The starting design is a 94-residue minibinder that sits against the strands and loops of a DUF3859 domain-containing protein from the PVC group of bacteria. All structures here are computed, and so is every verdict on whether a swap helps or hurts binding.

Target: MAKKPIVSLKNYGIYSKWNSQSKEIPELIKYTDIIPAELEIEFGYILHIQKAKGSLIKFIIDHPPFTNDSDEIAPPFEGQQYIQSNDYYFFLGDTLWAPLEDKIGKWRLRSYIDKEIIADKTLIIESKSDE

Starting design: GEEEIYLIIYVEYYDEKTKEWKTSEKLIEFDSVKMLIDFLKNSLDKGFPYLAQLKRRGKLEGKIEFKAKVKGATEEQLKEIKELIEKIIEKVRQ

Folding the sequences together gives this model.
């Protein structure tokens, strides 16, 4: 039995765009669980994970039932990533794209280590009325 | 939207890689005073990624300043905010 990771959900909401050339996580712009439906808005959460170097994070994002260009319902987004240190910050999120209307609703972001859930956060994307 | 609740964080730090004093400023918006307080509580507990990333770049030995705009906060909430900010700064300087 391996050591037990220490995990905390540090924040969630709207973030700066992630720079793929940087090893730094995106910066929090607004701490909120209500996300306006805007093009290119980046949303998600940041976890602080300790004592888990070399463990595998698996994640899943359940989203509203939107369709791809083939009129098929897009499946939940899934992925995995190895933890690089024993004092690690992990960002899980997405960036909104057109059309916005079918992205409105509940987005449930879950992360796991060794089949154990370590984060389970729902963010709500809402339409903007006159903006 | 609620536009009147936000936190501005200003940090002067010595960047160890470039050997220069630098400044950083960050604005974070909140839906409510309660969310701002929750954020500060989470930050006090080792978890303010912004400050943690600056600490990895250099020494946080310069000015550290938090300014909170908290429209509608009660006196009790204002006191709690001030106390949390003081503790966060104190912890960062250790």
């Amino acid at each position: 039995m391996a050591k037990k990771p220490i995990v905390s959900l540090k924040n969630y909401g709207i973030y700066s765009k992630w720079n793929s050339q940087s090893k730094e996580i995106p910066e929090l712009i607004k701490y909120t669980d209500i996300i306006p439906a805007e093009l290119e808005i980046e949303f998600g959460y940041i976890l602080h994970i300790q004592k888990a170097k070399g463990s595998l994070i698996k994640f899943i994002i359940d989203h509203p039932p939107f369709t791809n260009d083939s009129d098929e319902i897009a499946p939940p987004f899934e992925g995995q990533q190895y933890i690089q240190s024993n004092d690690y910050y992990f960002f899980l999120g997405d960036t909104l794209w057109a059309p916005l209307e079918d992205k409105i609703g509940k987005w449930r972001l879950r992360s796991y280590i060794d089949k154990e859930i370590i984060a389970d956060k729902t963010l709500i994307i809402e339409s903007k009325s006159d903006e | 939207g609620e536009e009147e609740i936000y936190l501005i964080i200003y940090v002067e730090y010595y960047d160890e890689k470039t050997k220069e004093w630098k400044t950083s400023e960050k604005l974070i918006e909140f839906d409510s005073v309660k969310m701002l307080i929750d954020f500060l509580k989470n930050s006090l507990d080792k978890g303010f990624p912004y400050l943690a990333q600056l600490k990895r770049r250099g020494k946080l030995e310069g000015k550290i300043e938090f300014k909170a705009k908290v429209k509608g906060a009660t006196e009790e909430q204002l006191k709690e905010i001030k106390e949390l900010i003081e503790k966060i700064i104190e912890k960062v300087r250790q």

The binder's second strand pairs with the backbone of target I29 and Y31. Its first helix covers target Y12, L28 and Y31, while the following loop and second helix reach target Y89 and E24. Residues belong to the binder unless marked as the target's. Each mutant is built on the current lead and compared with it.

Problem: I28 packs against target L28, and G47 grazes target K10 and Y89. Does I28H/G47S leave predicted binding intact?

Solution: No, it falls sharply, and no reliable pose emerges. Polar histidine may suit a greasy contact poorly, though the swaps cannot be separated.

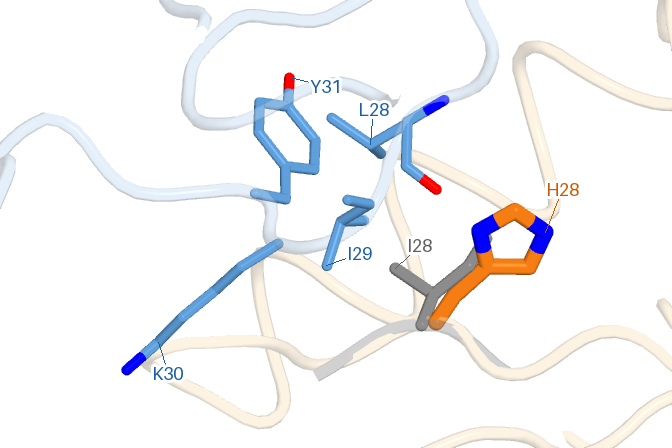
I28H near target L28, I29, K30 and Y31, with the old side chain gray, the new one orange and target residues blue. Dashes in these pictures mark polar contacts in a single prediction; only those that persist from model to model count as bonds in the text.

Problem: D31 forms a salt bridge with target K30 and a hydrogen bond to target T32, close to target D33's like charge. D38 packs on and hydrogen-bonds to target Y31. If only predicted gains count, does D31R/D38F qualify?

Solution: It doesn't; predicted binding drops steeply, with no dependable pose. Arginine might repel target K30, and phenylalanine cannot replace the hydrogen bond.

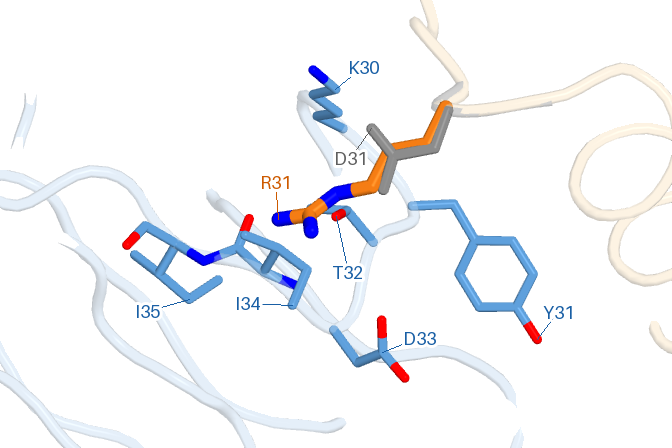
D31R, laid onto the earlier pose, near target K30, Y31, T32 and D33.

Problem: I28 rests on target L28, while E29 makes the strand pairing and lies against target K30. Might I28F/E29L be expected to bind more poorly?

Solution: Yes, much more poorly, and its placement is uncertain. Extra bulk or the lost negative charge may unsettle the strand.

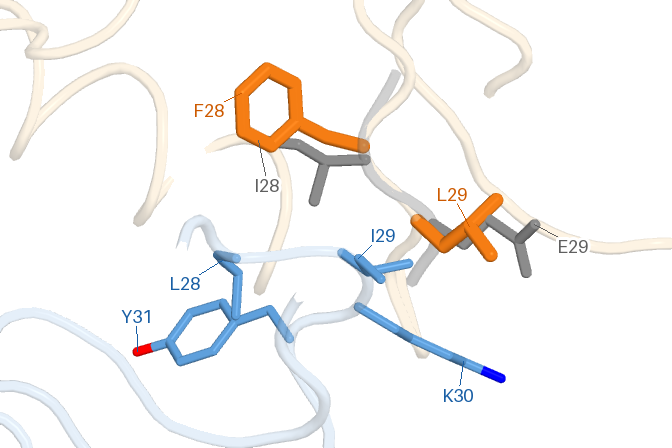
I28F/E29L near target L28, I29, K30 and Y31.

Problem: K46's backbone hydrogen-bonds to target Y89, and Q53 leans on target E24. Does modelled binding survive K46Y/Q53F?

Solution: It weakens, and no trustworthy pose is found. Either ring may be too bulky for its site.

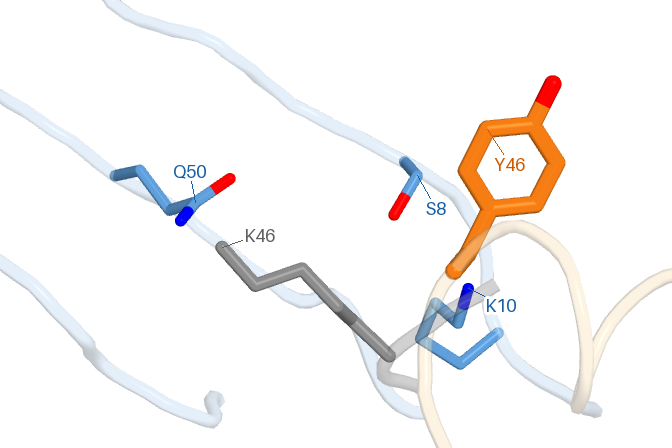
K46Y, laid onto the earlier pose, near target S8, K10 and Q50.

Problem: P49 packs against target Y89, and Y50 brushes target E27. Does P49K/Y50D earn a place by improving predicted binding?

Solution: No, the prediction is far worse, with no convincing pose. Proline probably suits both the helix start and the aromatic contact, and aspartate may repel target E27.

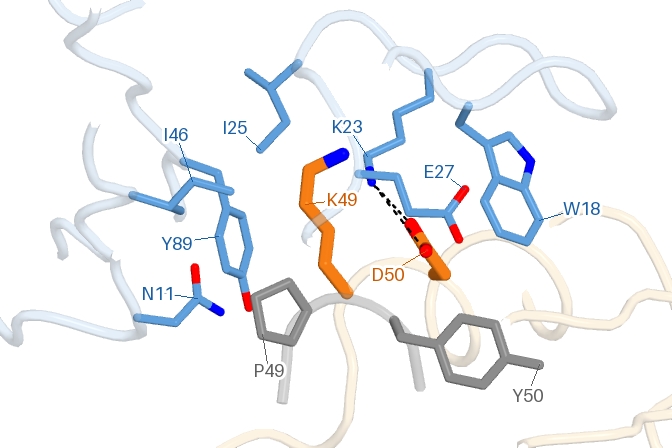
P49K/Y50D near target I25, E27, I46 and Y89.

Problem: D38 packs on and hydrogen-bonds to target Y31, while G47 only skims target K10 and Y89. Should we expect poorer binding from D38E/G47S?

Solution: No, it should bind better, and it becomes the current lead. E38 keeps the packing without the hydrogen bond, and S47's backbone bonds to target Y89. Serine may steady the loop and glutamate favor the helix, but neither is tested alone. G47S also appeared in the first mutant, which casts suspicion on I28H.

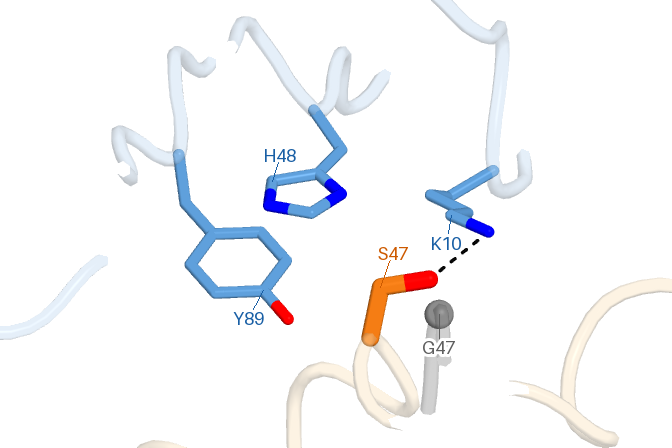
G47S near target K10, H48 and Y89.

Problem: In the current lead, Q53 touches target E24 and hydrogen-bonds to target I25's backbone. Does Q53L preserve predicted binding?

Solution: Yes, essentially untouched, and the lead stays. Leucine only grazes target I25, while M35 gains target T32 and F39 gains target N11. The hydrogen bond appears dispensable.

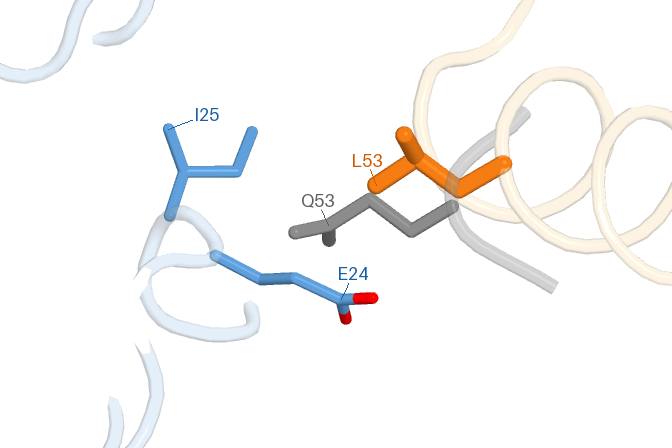
Q53L near target E24 and I25.

Problem: K34, on the first helix, has no lasting target contact. Does K34D count as a predicted improvement?

Solution: It doesn't; computed binding is flat. D34 also stays clear, probably explaining why reversing the charge matters little. Elsewhere, M35 gains target T32, E38 bonds to target Y31, and A52 leaves target Y89.

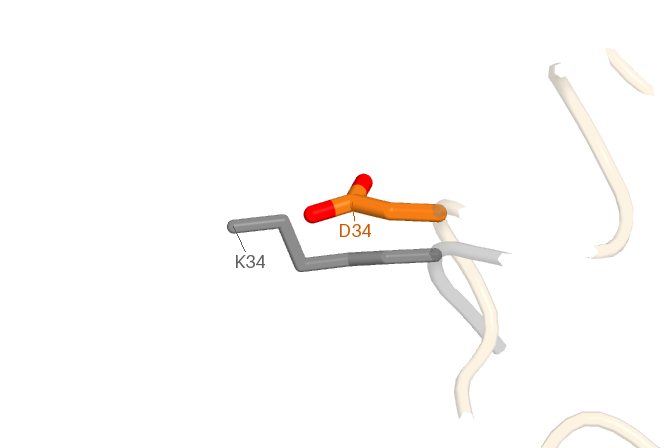
K34D, with no target residue close enough to draw.

Problem: Q53 still meets target E24 and I25. Might Q53S be expected to bind more weakly?

Solution: Yes, weaker binding is expected. Serine hardly reaches target E24 and E27. Hydrogen bonds reshuffle nearby, while K26 and A52 lose packing on target E27 and Y89. Since leucine was tolerated, a medium-sized side chain may matter more than polarity.

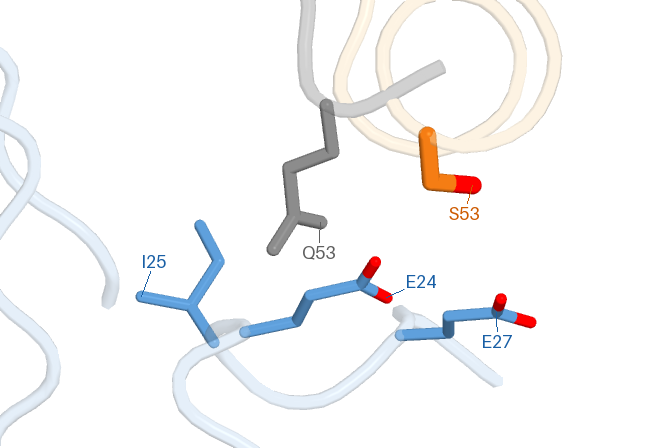
Q53S near target E24, I25 and E27.

Problem: Loop residue E16 makes no steady target contact, and K46 now just brushes target Y89. Does E16K/K46G keep predicted binding intact?

Solution: Yes, and greatly improves it, giving a new lead. Neither new residue holds the target, but M35 gains target T32, F39 gains target N11 and E38 bonds to target Y31, while K26 loses packing on target E27. Similar gains accompanied flat outcomes, so contacts explain little. Glycine may ease the loop's turn, or the charge changes may help.

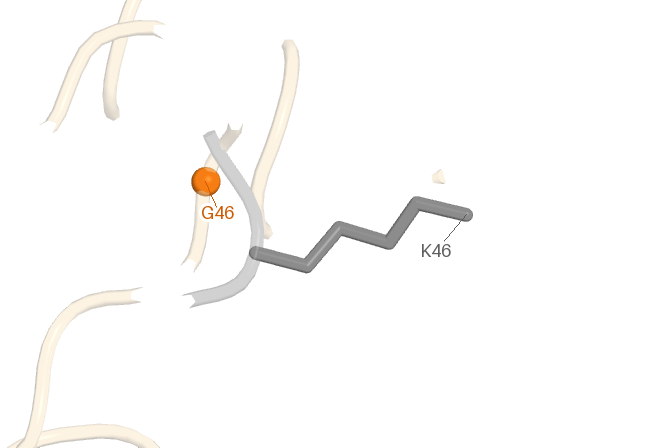
K46G, with no target residue close enough to draw.

Problem: F48, in the loop between the helices, grazes target Y89. With room only for predicted gains, does F48L qualify?

Solution: It qualifies; predicted binding rises, and it takes the lead. Leucine also barely meets target Y89, but S47's backbone hydrogen bond, by now to target K10, moves to target Y89. The smaller side chain perhaps lets the loop settle better.

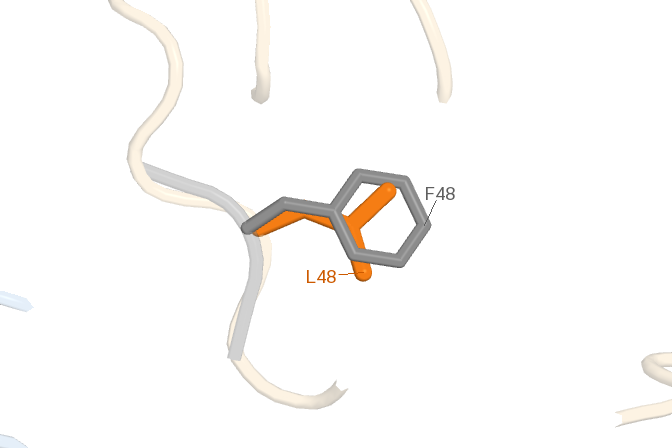
F48L, with no target residue close enough to draw.

Problem: D45 forms a salt bridge with target K10, and R56 skims target E24 and Y89. Is D45K/R56Y likely to bind more poorly?

Solution: Yes, far poorer binding is expected. The bridge disappears and Y56 holds nothing. S47 loses target K10 and H48, and E38 its bond to target Y31. Placing lysine opposite lysine is the likelier cause.

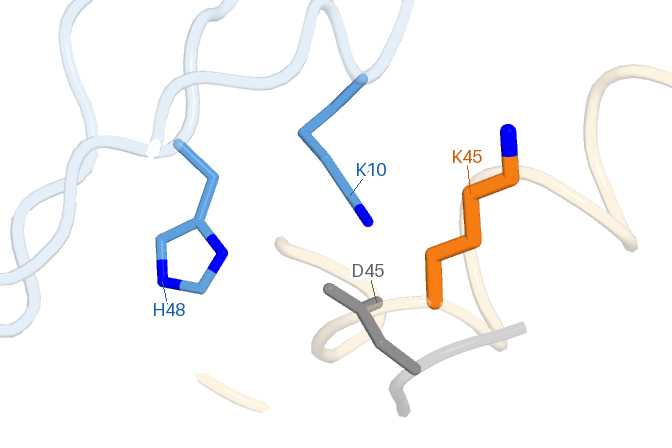
D45K near target K10 and H48.

Problem: I28 packs on target L28, while E38 now hydrogen-bonds to target Y12 and Y31 and packs on the latter. Does modelled binding withstand I28L/E38W?

Solution: No, it suffers badly. The new leucine keeps its contact, but W38 makes none, F39 loses target N11 and L28, and N42 trades target Y31 for target L9's backbone. Tryptophan probably cannot stand in for an acid between two tyrosine hydroxyls, though I28L may contribute.

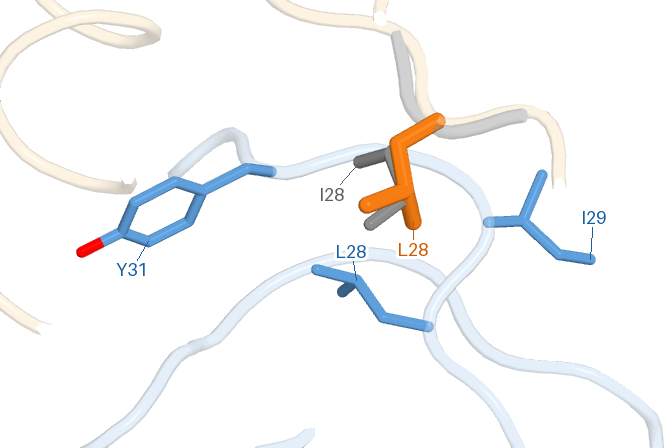
I28L near target L28, I29 and Y31.

Problem: F30 packs against target Y31, and Q53 bonds to target I25's backbone. Does F30L/Q53K make the cut as a predicted gain?

Solution: It doesn't; predicted binding plunges. L30 still touches target Y31, and K53 gains a salt bridge to target E27, but K26 loses its own. The lysines may compete for one partner, or leucine may underfill the ring's space.

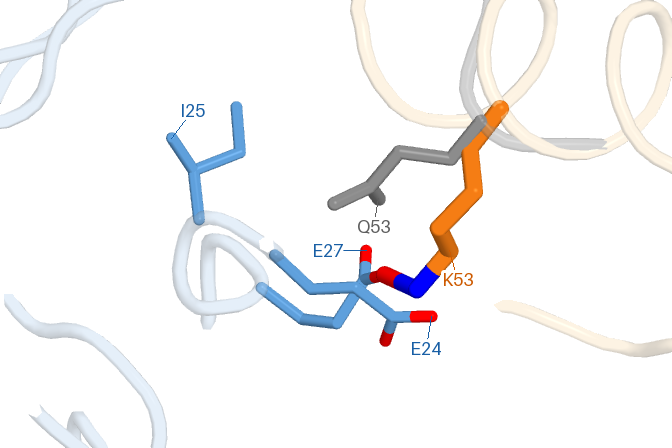
Q53K near target E24, I25 and E27.

Problem: R56 lies at the rim, barely reaching target E24 and Y89. Would R56Q be expected to weaken binding?

Solution: No, predicted binding is similar, so the lead is unchanged. Glutamine makes no steady contact, suggesting that arginine contributed little.

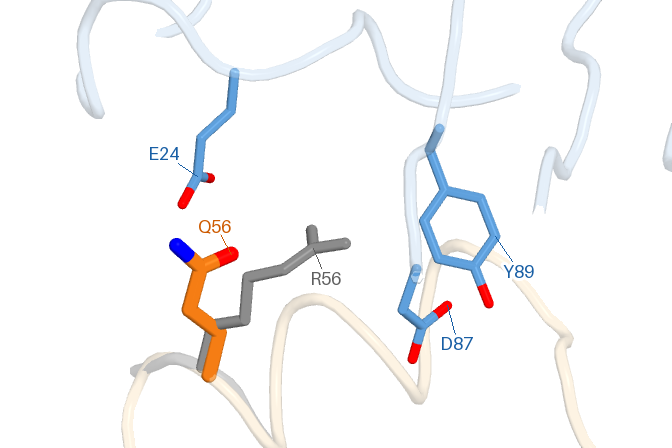
R56Q near target E24, D87 and Y89.

Problem: E38 engages target Y12 and Y31, and R56 brushes target E24 and Y89. Does E38P/R56K leave computed binding intact?

Solution: No, it impairs it. Neither replacement holds the target; M35 loses target T32, and N42 again shifts from target Y31 to target L9. Since position 56 tolerated glutamine, proline is the likelier cause, removing hydrogen bonds and perhaps distorting the helix.

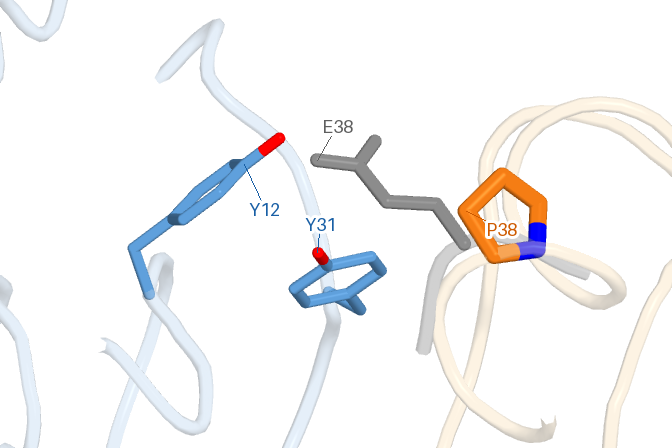
E38P near target Y12 and Y31.

Problem: E29 pairs with the target strand and rests on target K30. S47 hydrogen-bonds to target K10 and Y89 and packs on target H48. Does E29L/S47G qualify as a predicted improvement?

Solution: It doesn't; predicted binding falls a long way. L29 keeps the pairing and packing, but G47 barely makes contact and D45 loses its salt bridge, despite new backbone bonds from D45 and G46. A looser loop or the missing acid beside target K30 could be responsible.

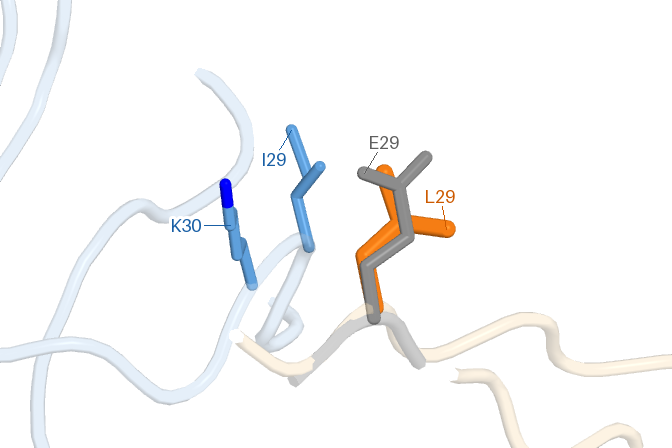
E29L near target I29 and K30.

Problem: I28 sits on target L28, and A52 on target Y89. Might I28L/A52S be expected to bind more poorly?

Solution: Yes, far more poorly. Both contacts persist and S52 adds a hydrogen bond to target Y89, yet S47 loses target H48 and P49 loses target K10. Serine may nudge the helix, or leucine may suit the strand less than isoleucine does.

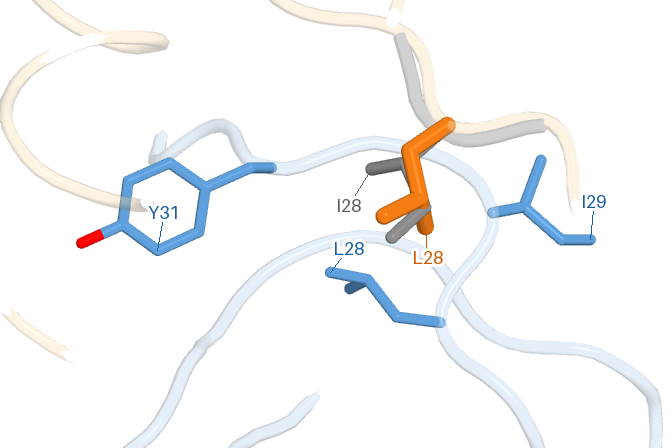
I28L near target L28, I29 and Y31.

The best design is therefore the F48L lead, carrying E16K/D38E/K46G/G47S/F48L. It has a confidently modelled interface and is predicted to bind far better than the start.

Final design: GEEEIYLIIYVEYYDKKTKEWKTSEKLIEFDSVKMLIEFLKNSLDGSLPYLAQLKRRGKLEGKIEFKAKVKGATEEQLKEIKELIEKIIEKVRQ

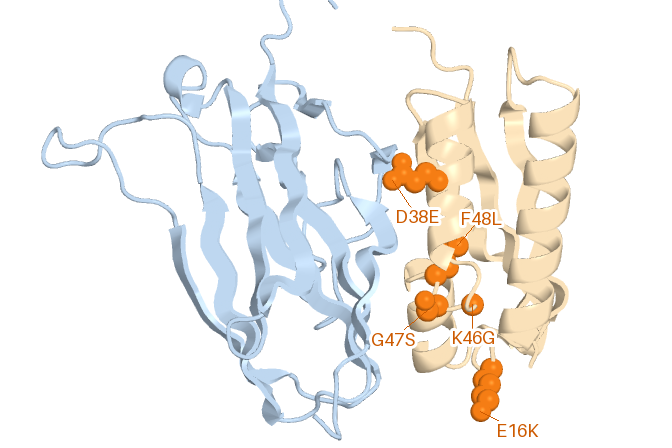
The final complex, with the target pale blue, the binder pale orange and changed side chains as orange spheres.

The predictions favor a binder that pairs with target I29 and Y31 and covers target L28 and Y31 with hydrophobic side chains: I28, F30, M35 and F39. Every mutant replacing I28 or E29 fares much worse, though always alongside another swap. Charges should complement the target, with K26 facing target E27, R57 facing target E24, E29 and D31 beside target K30, and D45 at target K10. Glutamate at 38 suits the hydroxyls of target Y12 and Y31.

Around target K10, H48 and Y89, the predictions favor a G46, S47, L48 loop, followed by compact P49 and A52. Position 53 accepts glutamine or leucine, and positions 34 and 56 each tolerate a polar swap. They argue against rings or proline at 38, serine at 53, positive charges facing target lysines, and new polar contacts that come at the cost of existing ones.